The target is a DUF433 domain-containing protein from Nostoc. Its binding site spans helices and loops, with a hydrophobic patch bordered by polar and charged residues.

Target sequence: MDWRQYIHSDPKILLGKPTVKGTRLSVEFLLGLFAAGWTQQQVLENYPTLSSEALRAVFTFTAECMREESLYTLPLLSEAG

Starting antibody Fv: VH: QVQLVQSGAEVKKPGSSVKVSCKASGGTFSYGEVSWVRQAPGQGLEYLGYILPFEEYANYNEKFKGRVTITADKSTSTAYMELSSLRSEDTAVYYCARHGAPGMTTRTPKYVWGQGTMVTVSS VL: DVVMTQSPLSLPVTLGQPASISCRSSQSLLNSNGTNSLNWFQQRPGQSPRRLIYKVSTRDSGVPDRFSGSGSGTDFTLKISRVEAEDVGVYYCMQPQEFTDTFGQGTKLEIK

Folding the sequences together gives this model.
């Protein structure tokens, strides 16, 4: 899917954090809900400005960011040498 | 159960400020949105603004920008609304409303309103 | 800002009869992620408001099925199929757009 249809950055919304268009919900916040054990149904019921397509776009965007960003720069334990 | 308990009624003089508190219980405060809405006697609902505690971000209805400040304290699960330079037309019941805040149970978060706080501005 | 206009502002209804409340927005409420976002609130006398309907037509938890919402774009309707005594109060539409929310003026429902 093309996540660019659903996710944008607007300096007037959350200081330009990636957010779902038409909402004030950041990608970071929504991922945090899933990490806290929320289901998609619970998210959509509690944040009704979202669509299921927008939530899929959150994961597509994040997966693309992980592929293109060096998440693997996370510190390895105690490997200064 | 998500509940919102607001601070008590206040009587204020013109030109002063008021700070209304809204304590959330029965849910995770950080993930919710807290909105503030007022209702002058015999009038409709008027939106003031919101805070997103997770984002540490507030935004305001343009009508009140410069006079309203909305803050939150995650450690006490409490949101605050402060309105400055009070006028008689600011006499109203002030409500907080919370939406999307999960509790310890995943079925807690609904659109919930506080009981309201009467603010009377008179000489 | 989006302006929300309700009609009628006063609605006397005979018990057991239907009621209909209209809400019009100055801009389309279909947001860019494909969701129509329009809420309806009820405020009974002396009480805080409560949400009845969200996403135009979805009843909130505990809301009787005699309440229904419909509409799209700029024109929306709340219907009560058979008015009961506990339905007395003021009804507000509200749009929850990305910047700020706005309410309609309210419709006061009374029993004749």
């Amino acid at each position: 899917m093309d996540w660019r249809q659903y996710i944008h950055s607007d300096p007037k919304i959350l200081l330009g954090k990636p957010t779902v268009k038409g909402t004030r919900l950041s990608v970071e916040f929504l991922l945090g809900l899933f990490a806290a054990g929320w289901t998609q149904q619970q998210v959509l019921e509690n944040y009704p400005t979202l669509s299921s397509e927008a939530l899929r776009a959150v994961f597509t965007f994040t997966a693309e960011c992980m592929r293109e960003e060096s998440l693997y720069t996370l510190p390895l334990l105690s490997e200064a040498g | 159960q998500v509940q919102l308990v607001q601070s008590g009624a206040e009587v204020k003089k013109p030109g002063s400020s008021v700070k209304v508190s809204c304590k959330a219980s029965g849910g995770t405060f950080s993930y919710g949105e807290v909105s503030w809405v007022r209702q002058a006697p015999g009038q409709g609902l008027e939106y003031l603004g919101y805070i997103l505690p997770f984002e540490e971000y507030a935004n305001y209805n343009e009508k009140f920008k410069g006079r309203v400040t909305i803050t939150a304290d995650k450690s006490t699960s409490t949101a605050y609304m402060e309105l400055s330079s009070l006028r008689s037309e600011d006499t109203a019941v002030y409500y907080c409303a919370r939406h999307g805040a999960p509790g310890m149970t995943t079925r807690t978060p609904k659109y919930v309103w506080g009981q309201g706080t009467m603010v009377t501005v008179s000489s | 800002d989006v302006v929300m206009t309700q009609s009628p502002l006063s609605l006397p209804v005979t018990l057991g009869q239907p009621a209909s409340i209209s809400c019009r927005s100055s801009q389309s409420l279909l947001n860019s992620n494909g969701t129509n976002s329009l809420n309806w609130f009820q405020q009974r006398p002396g009480q805080s408001p409560r949400r009845l309907i969200y996403k135009v037509s979805t009843r909130d938890s505990g809301v009787p099925d005699r309440f229904s919402g419909s509409g799209s774009g700029t024109d929306f309707t709340l219907k009560i199929s058979r008015v009961e005594a506990e339905d007395v109060g003021v009804y507000y539409c509200m749009q929850p757009q990305e910047f700020t929310d706005t309410f309609g003026q309210g419709t006061k429902l009374e029993i004749k």

Numbering is sequential along each chain. All structures and outcomes here are computed, not measured.

At the start, heavy Y31 lies against target F29 and L33, heavy E33 and light D101 form salt bridges with target R24, and heavy E55 pairs with target K17. CDR-H3 meets target W38, N46 and Y47. Each design modifies the baseline, the best design so far.

## Design 1: heavy F54L, T108P

With heavy F54L and T108P, predicted binding is much weaker. In the baseline, heavy F54 rests on target E28 and F29, while heavy T108 has no stable contact. The new complex cannot be placed reliably, so contacts cannot explain the loss. Neither replacement is kept.

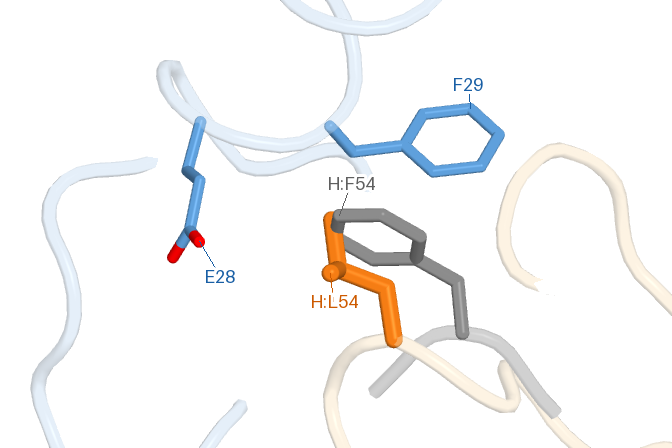
Heavy F54L beside target E28 and F29, with the old side chain gray, the new one orange and the target blue. Here and below, any dashes link polar atoms that lie close in one sampled model; the text counts only contacts that most of the models share.

## Design 2: heavy P102N, K110L

Heavy P102N with K110L is favored by the calculation and becomes the baseline. Heavy P102 gives up its contact with target W38, and heavy K110 its faint one with target N46. Neither new residue engages steadily. Elsewhere, heavy Y31 trades target F29 for W38, heavy L52 and Y57 gain contacts with target L14, and heavy H99 releases target N46 and Y47. The benefit may come indirectly, from this reseating.

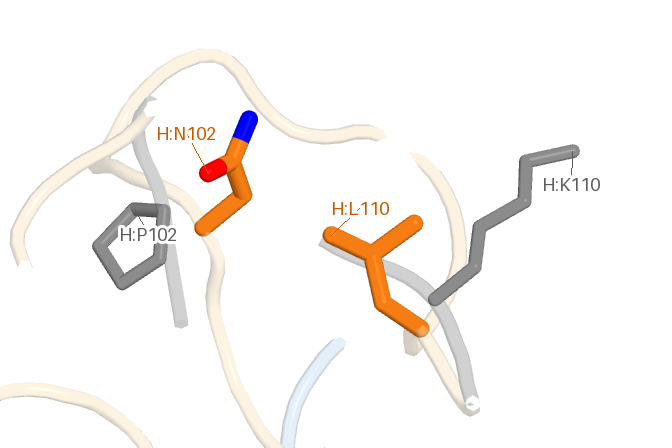
Heavy P102N and K110L, with the old binder laid onto the new pose.

## Design 3: heavy L52I, light F99M

Heavy L52I with light F99M is computed to be unfavorable and is dropped. Light M99 still lies against target K12 and I13, but heavy I52 loses leucine's packing with target L14, and heavy Y57 loses its hydrogen bonds to that loop. Isoleucine's earlier branching may fit poorly, though its effect is not isolated.

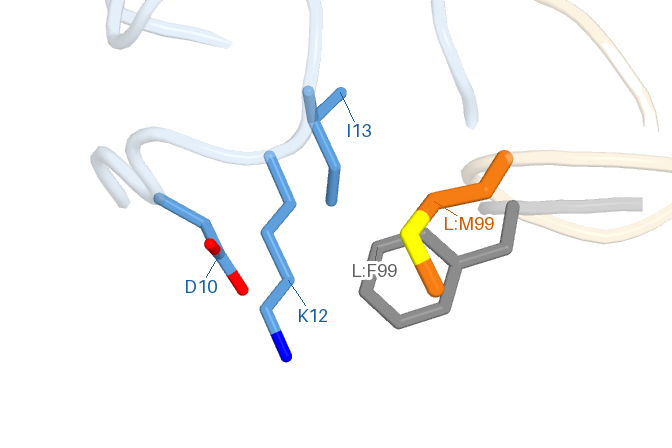
Light F99M with target D10, K12 and I13.

## Design 4: heavy G103K, light F99Y

Heavy G103K and light F99Y give stronger predicted binding, and both enter the baseline. Glycine only grazes the target, whereas heavy K103 lies along target W38 and Q42 and hydrogen-bonds to the backbone of target A36 and G37. Its own backbone bonds to target Q42. Lysine plausibly suits this spot by combining a hydrocarbon stem with a tip that donates hydrogen bonds. Light Y99 keeps the packing against target K12 and I13 and may also contribute.

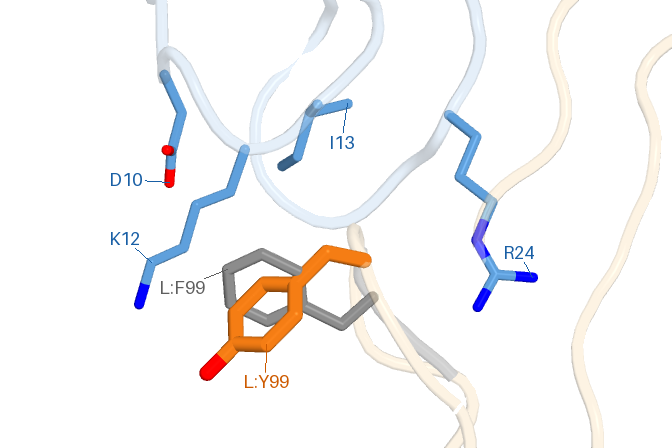
Light F99Y with target D10, K12, I13 and R24.

## Design 5: heavy K103F

Heavy K103F makes predicted binding much weaker, so lysine stays. Phenylalanine still meets target W38 and Q42, but the hydrogen bonds to target A36, G37 and Q42 disappear. Packing alone seems insufficient here.

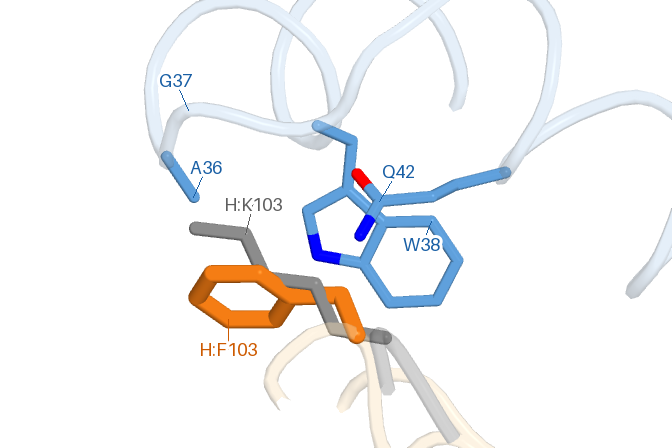
Heavy K103F with target A36, G37, W38 and Q42.

## Design 6: heavy F54A, light E98D

The calculation strongly disfavors heavy F54A with light E98D, and the baseline stands. Heavy A54 retains target F29 but loses E28. Light D98 keeps target I13 while losing packing with target G22 and T23 and hydrogen bonds to G22 and R24. Both side chains are shorter, so lost reach could matter at either position.

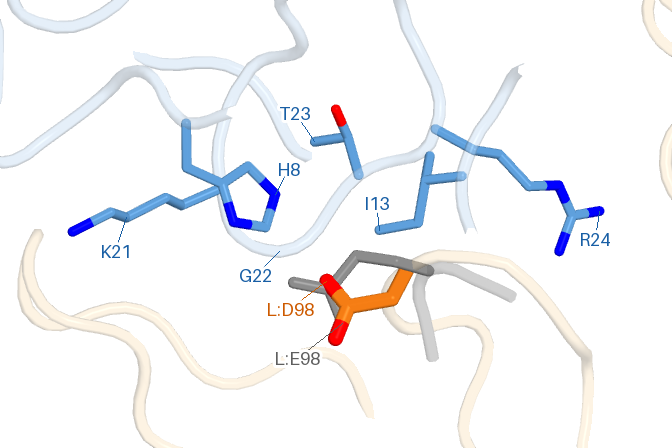
Light E98D with target I13, G22, T23 and R24.

## Design 7: heavy F54H, light N33L

Predicted binding is much weaker with heavy F54H and light N33L, and both are discarded. Light L33 touches target Y6 as asparagine does, while heavy H54 keeps target F29 but loses E28. CDR-H3 also loses hydrogen bonds to target E45 and N46. A smaller, more polar ring may suit heavy 54 poorly, but either replacement could be responsible.

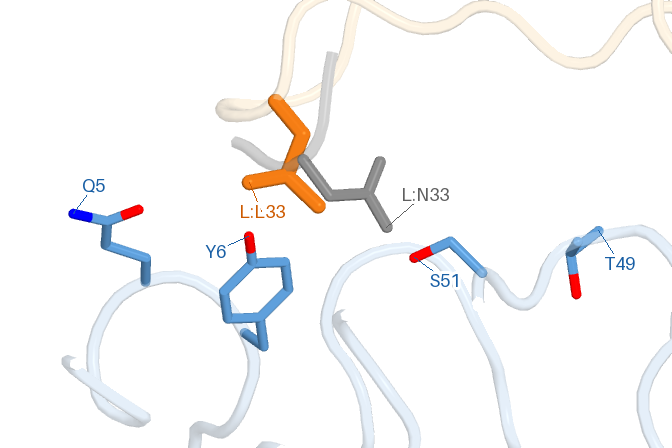
Light N33L with target Q5, Y6, T49 and S51.

## Design 8: heavy Y50W, T105H

Heavy Y50W with T105H is computed to be unfavorable and is not kept. Heavy W50 rests on target R24 as tyrosine does, and heavy 105 shifts its glancing contact from target N46 to E45. Heavy L52 and Y57 lose contacts around target L14, suggesting that the larger ring disturbs its CDR-H2 neighbors.

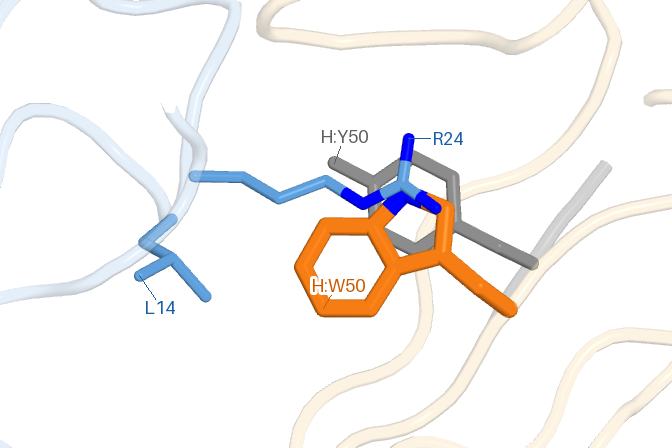
Heavy Y50W with target L14 and R24.

## Design 9: light N33S, Y99S

Light N33S and Y99S leave predicted binding about the same, so the baseline holds. Light 33 no longer reaches target Y6, and light 99 loses its packing against target K12 and I13. These contacts appear dispensable, at least in this combination.

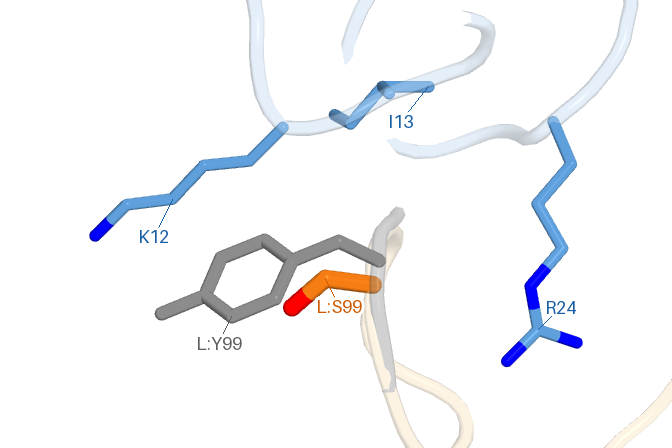
Light Y99S with target K12, I13 and R24.

## Design 10: heavy E55Q

Heavy E55Q is disfavored by the calculation and set aside. Glutamine preserves packing with target L14 but loses the salt bridge to target K17 and the hydrogen bond to S26. Those interactions apparently outweigh any repulsion between heavy E55 and nearby target E28.

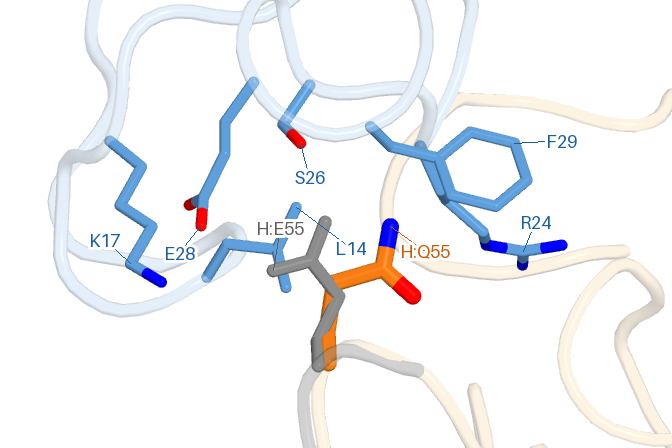
Heavy E55Q with target L14, K17, S26 and E28.

## Design 11: heavy E55W

With heavy E55W, predicted binding is much weaker, and glutamate stays. Tryptophan lies against target E28 and F29, abandoning L14 as well as K17 and S26. Added bulk does not seem to repay the lost contacts.

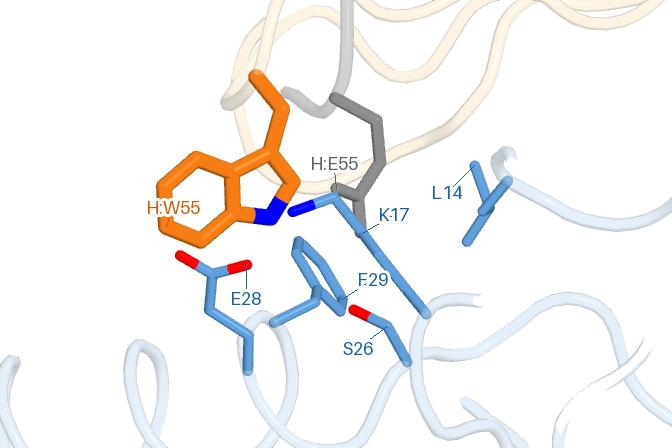
Heavy E55W with target L14, K17, S26, E28 and F29.

## Design 12: heavy A101V

Heavy A101V is computed to be favorable and joins the baseline. Alanine only brushes target W38, N46 and Y47, whereas valine sits against N46 and Y47. Its extra methyl groups probably fill spare room. The backbone of heavy T108 also gains a hydrogen bond to target E45.

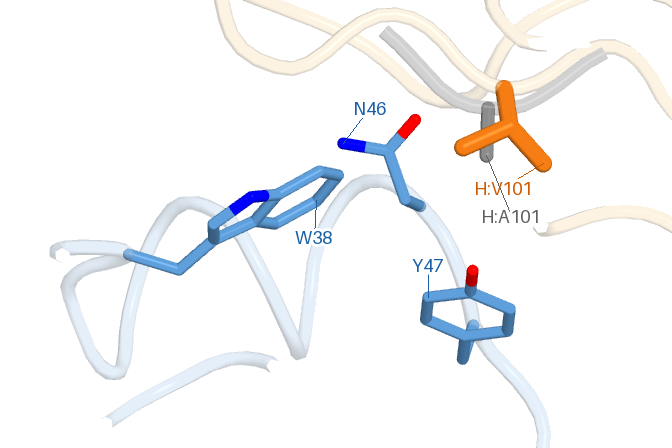
Heavy A101V with target W38, N46 and Y47.

## Design 13: light N31Q

Light N31Q is roughly neutral in the calculation and is not adopted. Asparagine skims target G22, and the longer glutamine merely skims K21 and G22, finding no firm partner.

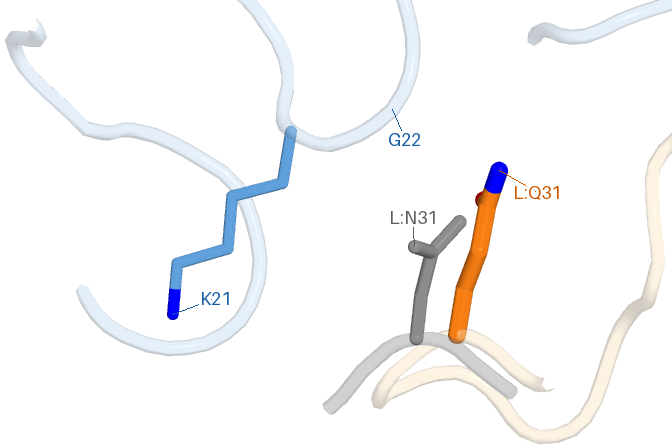
Light N31Q with target K21 and G22.

## Design 14: light S32I

After light S32I, predicted binding is essentially unchanged, and serine stays. A hydrogen bond to target K21 gives way to packing against target Y6, apparently an even trade.

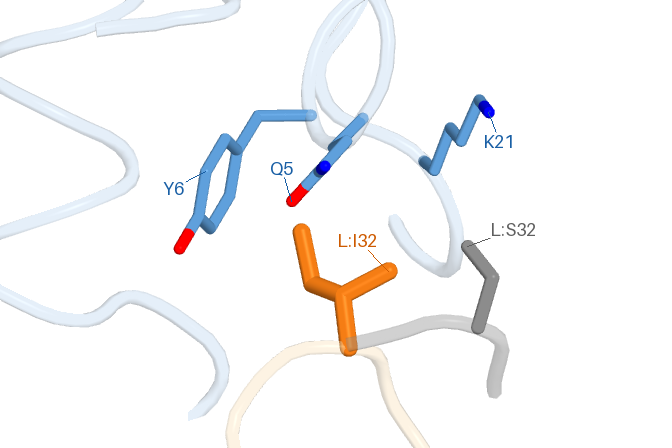
Light S32I with target Q5, Y6 and K21, the old binder laid onto the new pose.

## Design 15: heavy F54A

Heavy F54A alone weakens predicted binding and is dropped. Both side chains touch target F29, but a methyl group presumably covers it less well than an aromatic ring. The backbone of heavy T108 also loses its hydrogen bond to target E45.

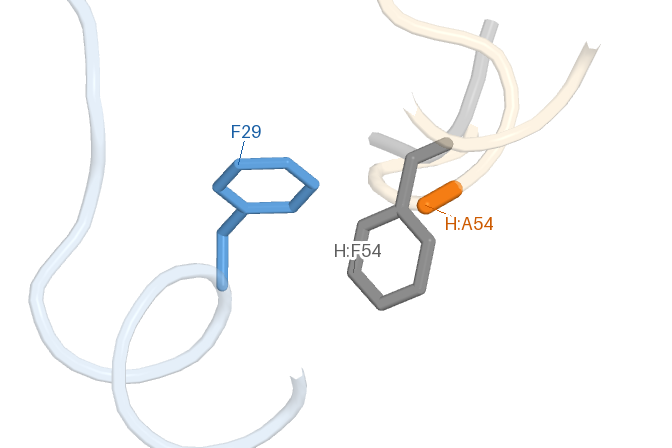
Heavy F54A with target F29.

## Design 16: heavy T105S, light S32I

Heavy T105S with light S32I makes little difference to predicted binding, and neither is kept. Heavy 105 stays at the fringe near target E45, while light I32 leans on target K21 in place of serine's hydrogen bond.

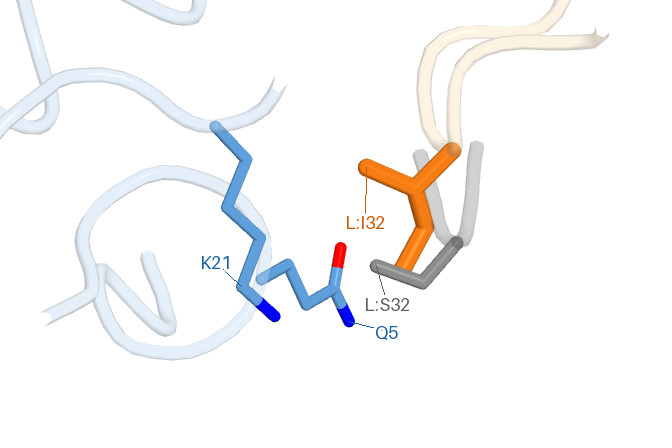
Light S32I with target Q5 and K21.

## What the predictions favor

Design 12 is the best overall, with much stronger predicted binding than the start and a confidently modelled interface. It carries heavy A101V, P102N, G103K and K110L, plus light F99Y.

Final sequence: VH: QVQLVQSGAEVKKPGSSVKVSCKASGGTFSYGEVSWVRQAPGQGLEYLGYILPFEEYANYNEKFKGRVTITADKSTSTAYMELSSLRSEDTAVYYCARHGVNKMTTRTPLYVWGQGTMVTVSS VL: DVVMTQSPLSLPVTLGQPASISCRSSQSLLNSNGTNSLNWFQQRPGQSPRRLIYKVSTRDSGVPDRFSGSGSGTDFTLKISRVEAEDVGVYYCMQPQEYTDTFGQGTKLEIK

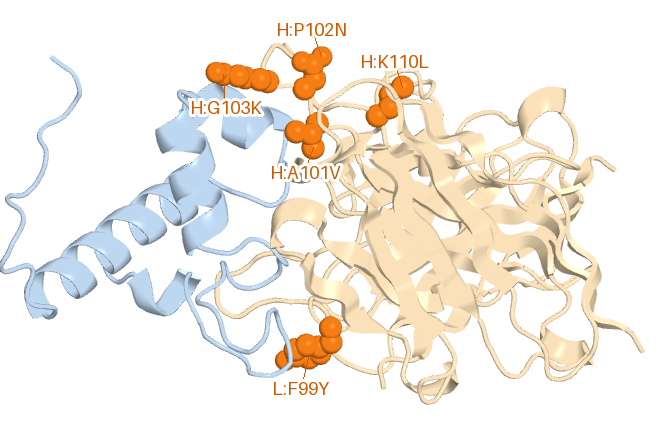
The final complex, with the target pale blue, the binder pale orange and side chains that differ from the start as orange spheres.

The clearest preferences lie in the heavy chain. The predictions favor phenylalanine at heavy 54 against target F29, glutamate at heavy 55 for target K17 and S26, and a compact hydrophobe, valine, at heavy 101 against target N46 and Y47. At heavy 103 they favor lysine, which lies along target W38 while reaching the target backbone. The salt bridges from heavy E33 and light D101 to target R24 persist, although no design tests them.

Light 31, 32, 33 and 99 and heavy 105 each tolerate some change. Heavy Y50W and L52I and light E98D call for caution, though each is disfavored only as part of a pair. Above all, the predictions argue against shrinking heavy F54, removing the charge of heavy E55, or exchanging the polar tips of heavy E55 and K103 for aromatic bulk.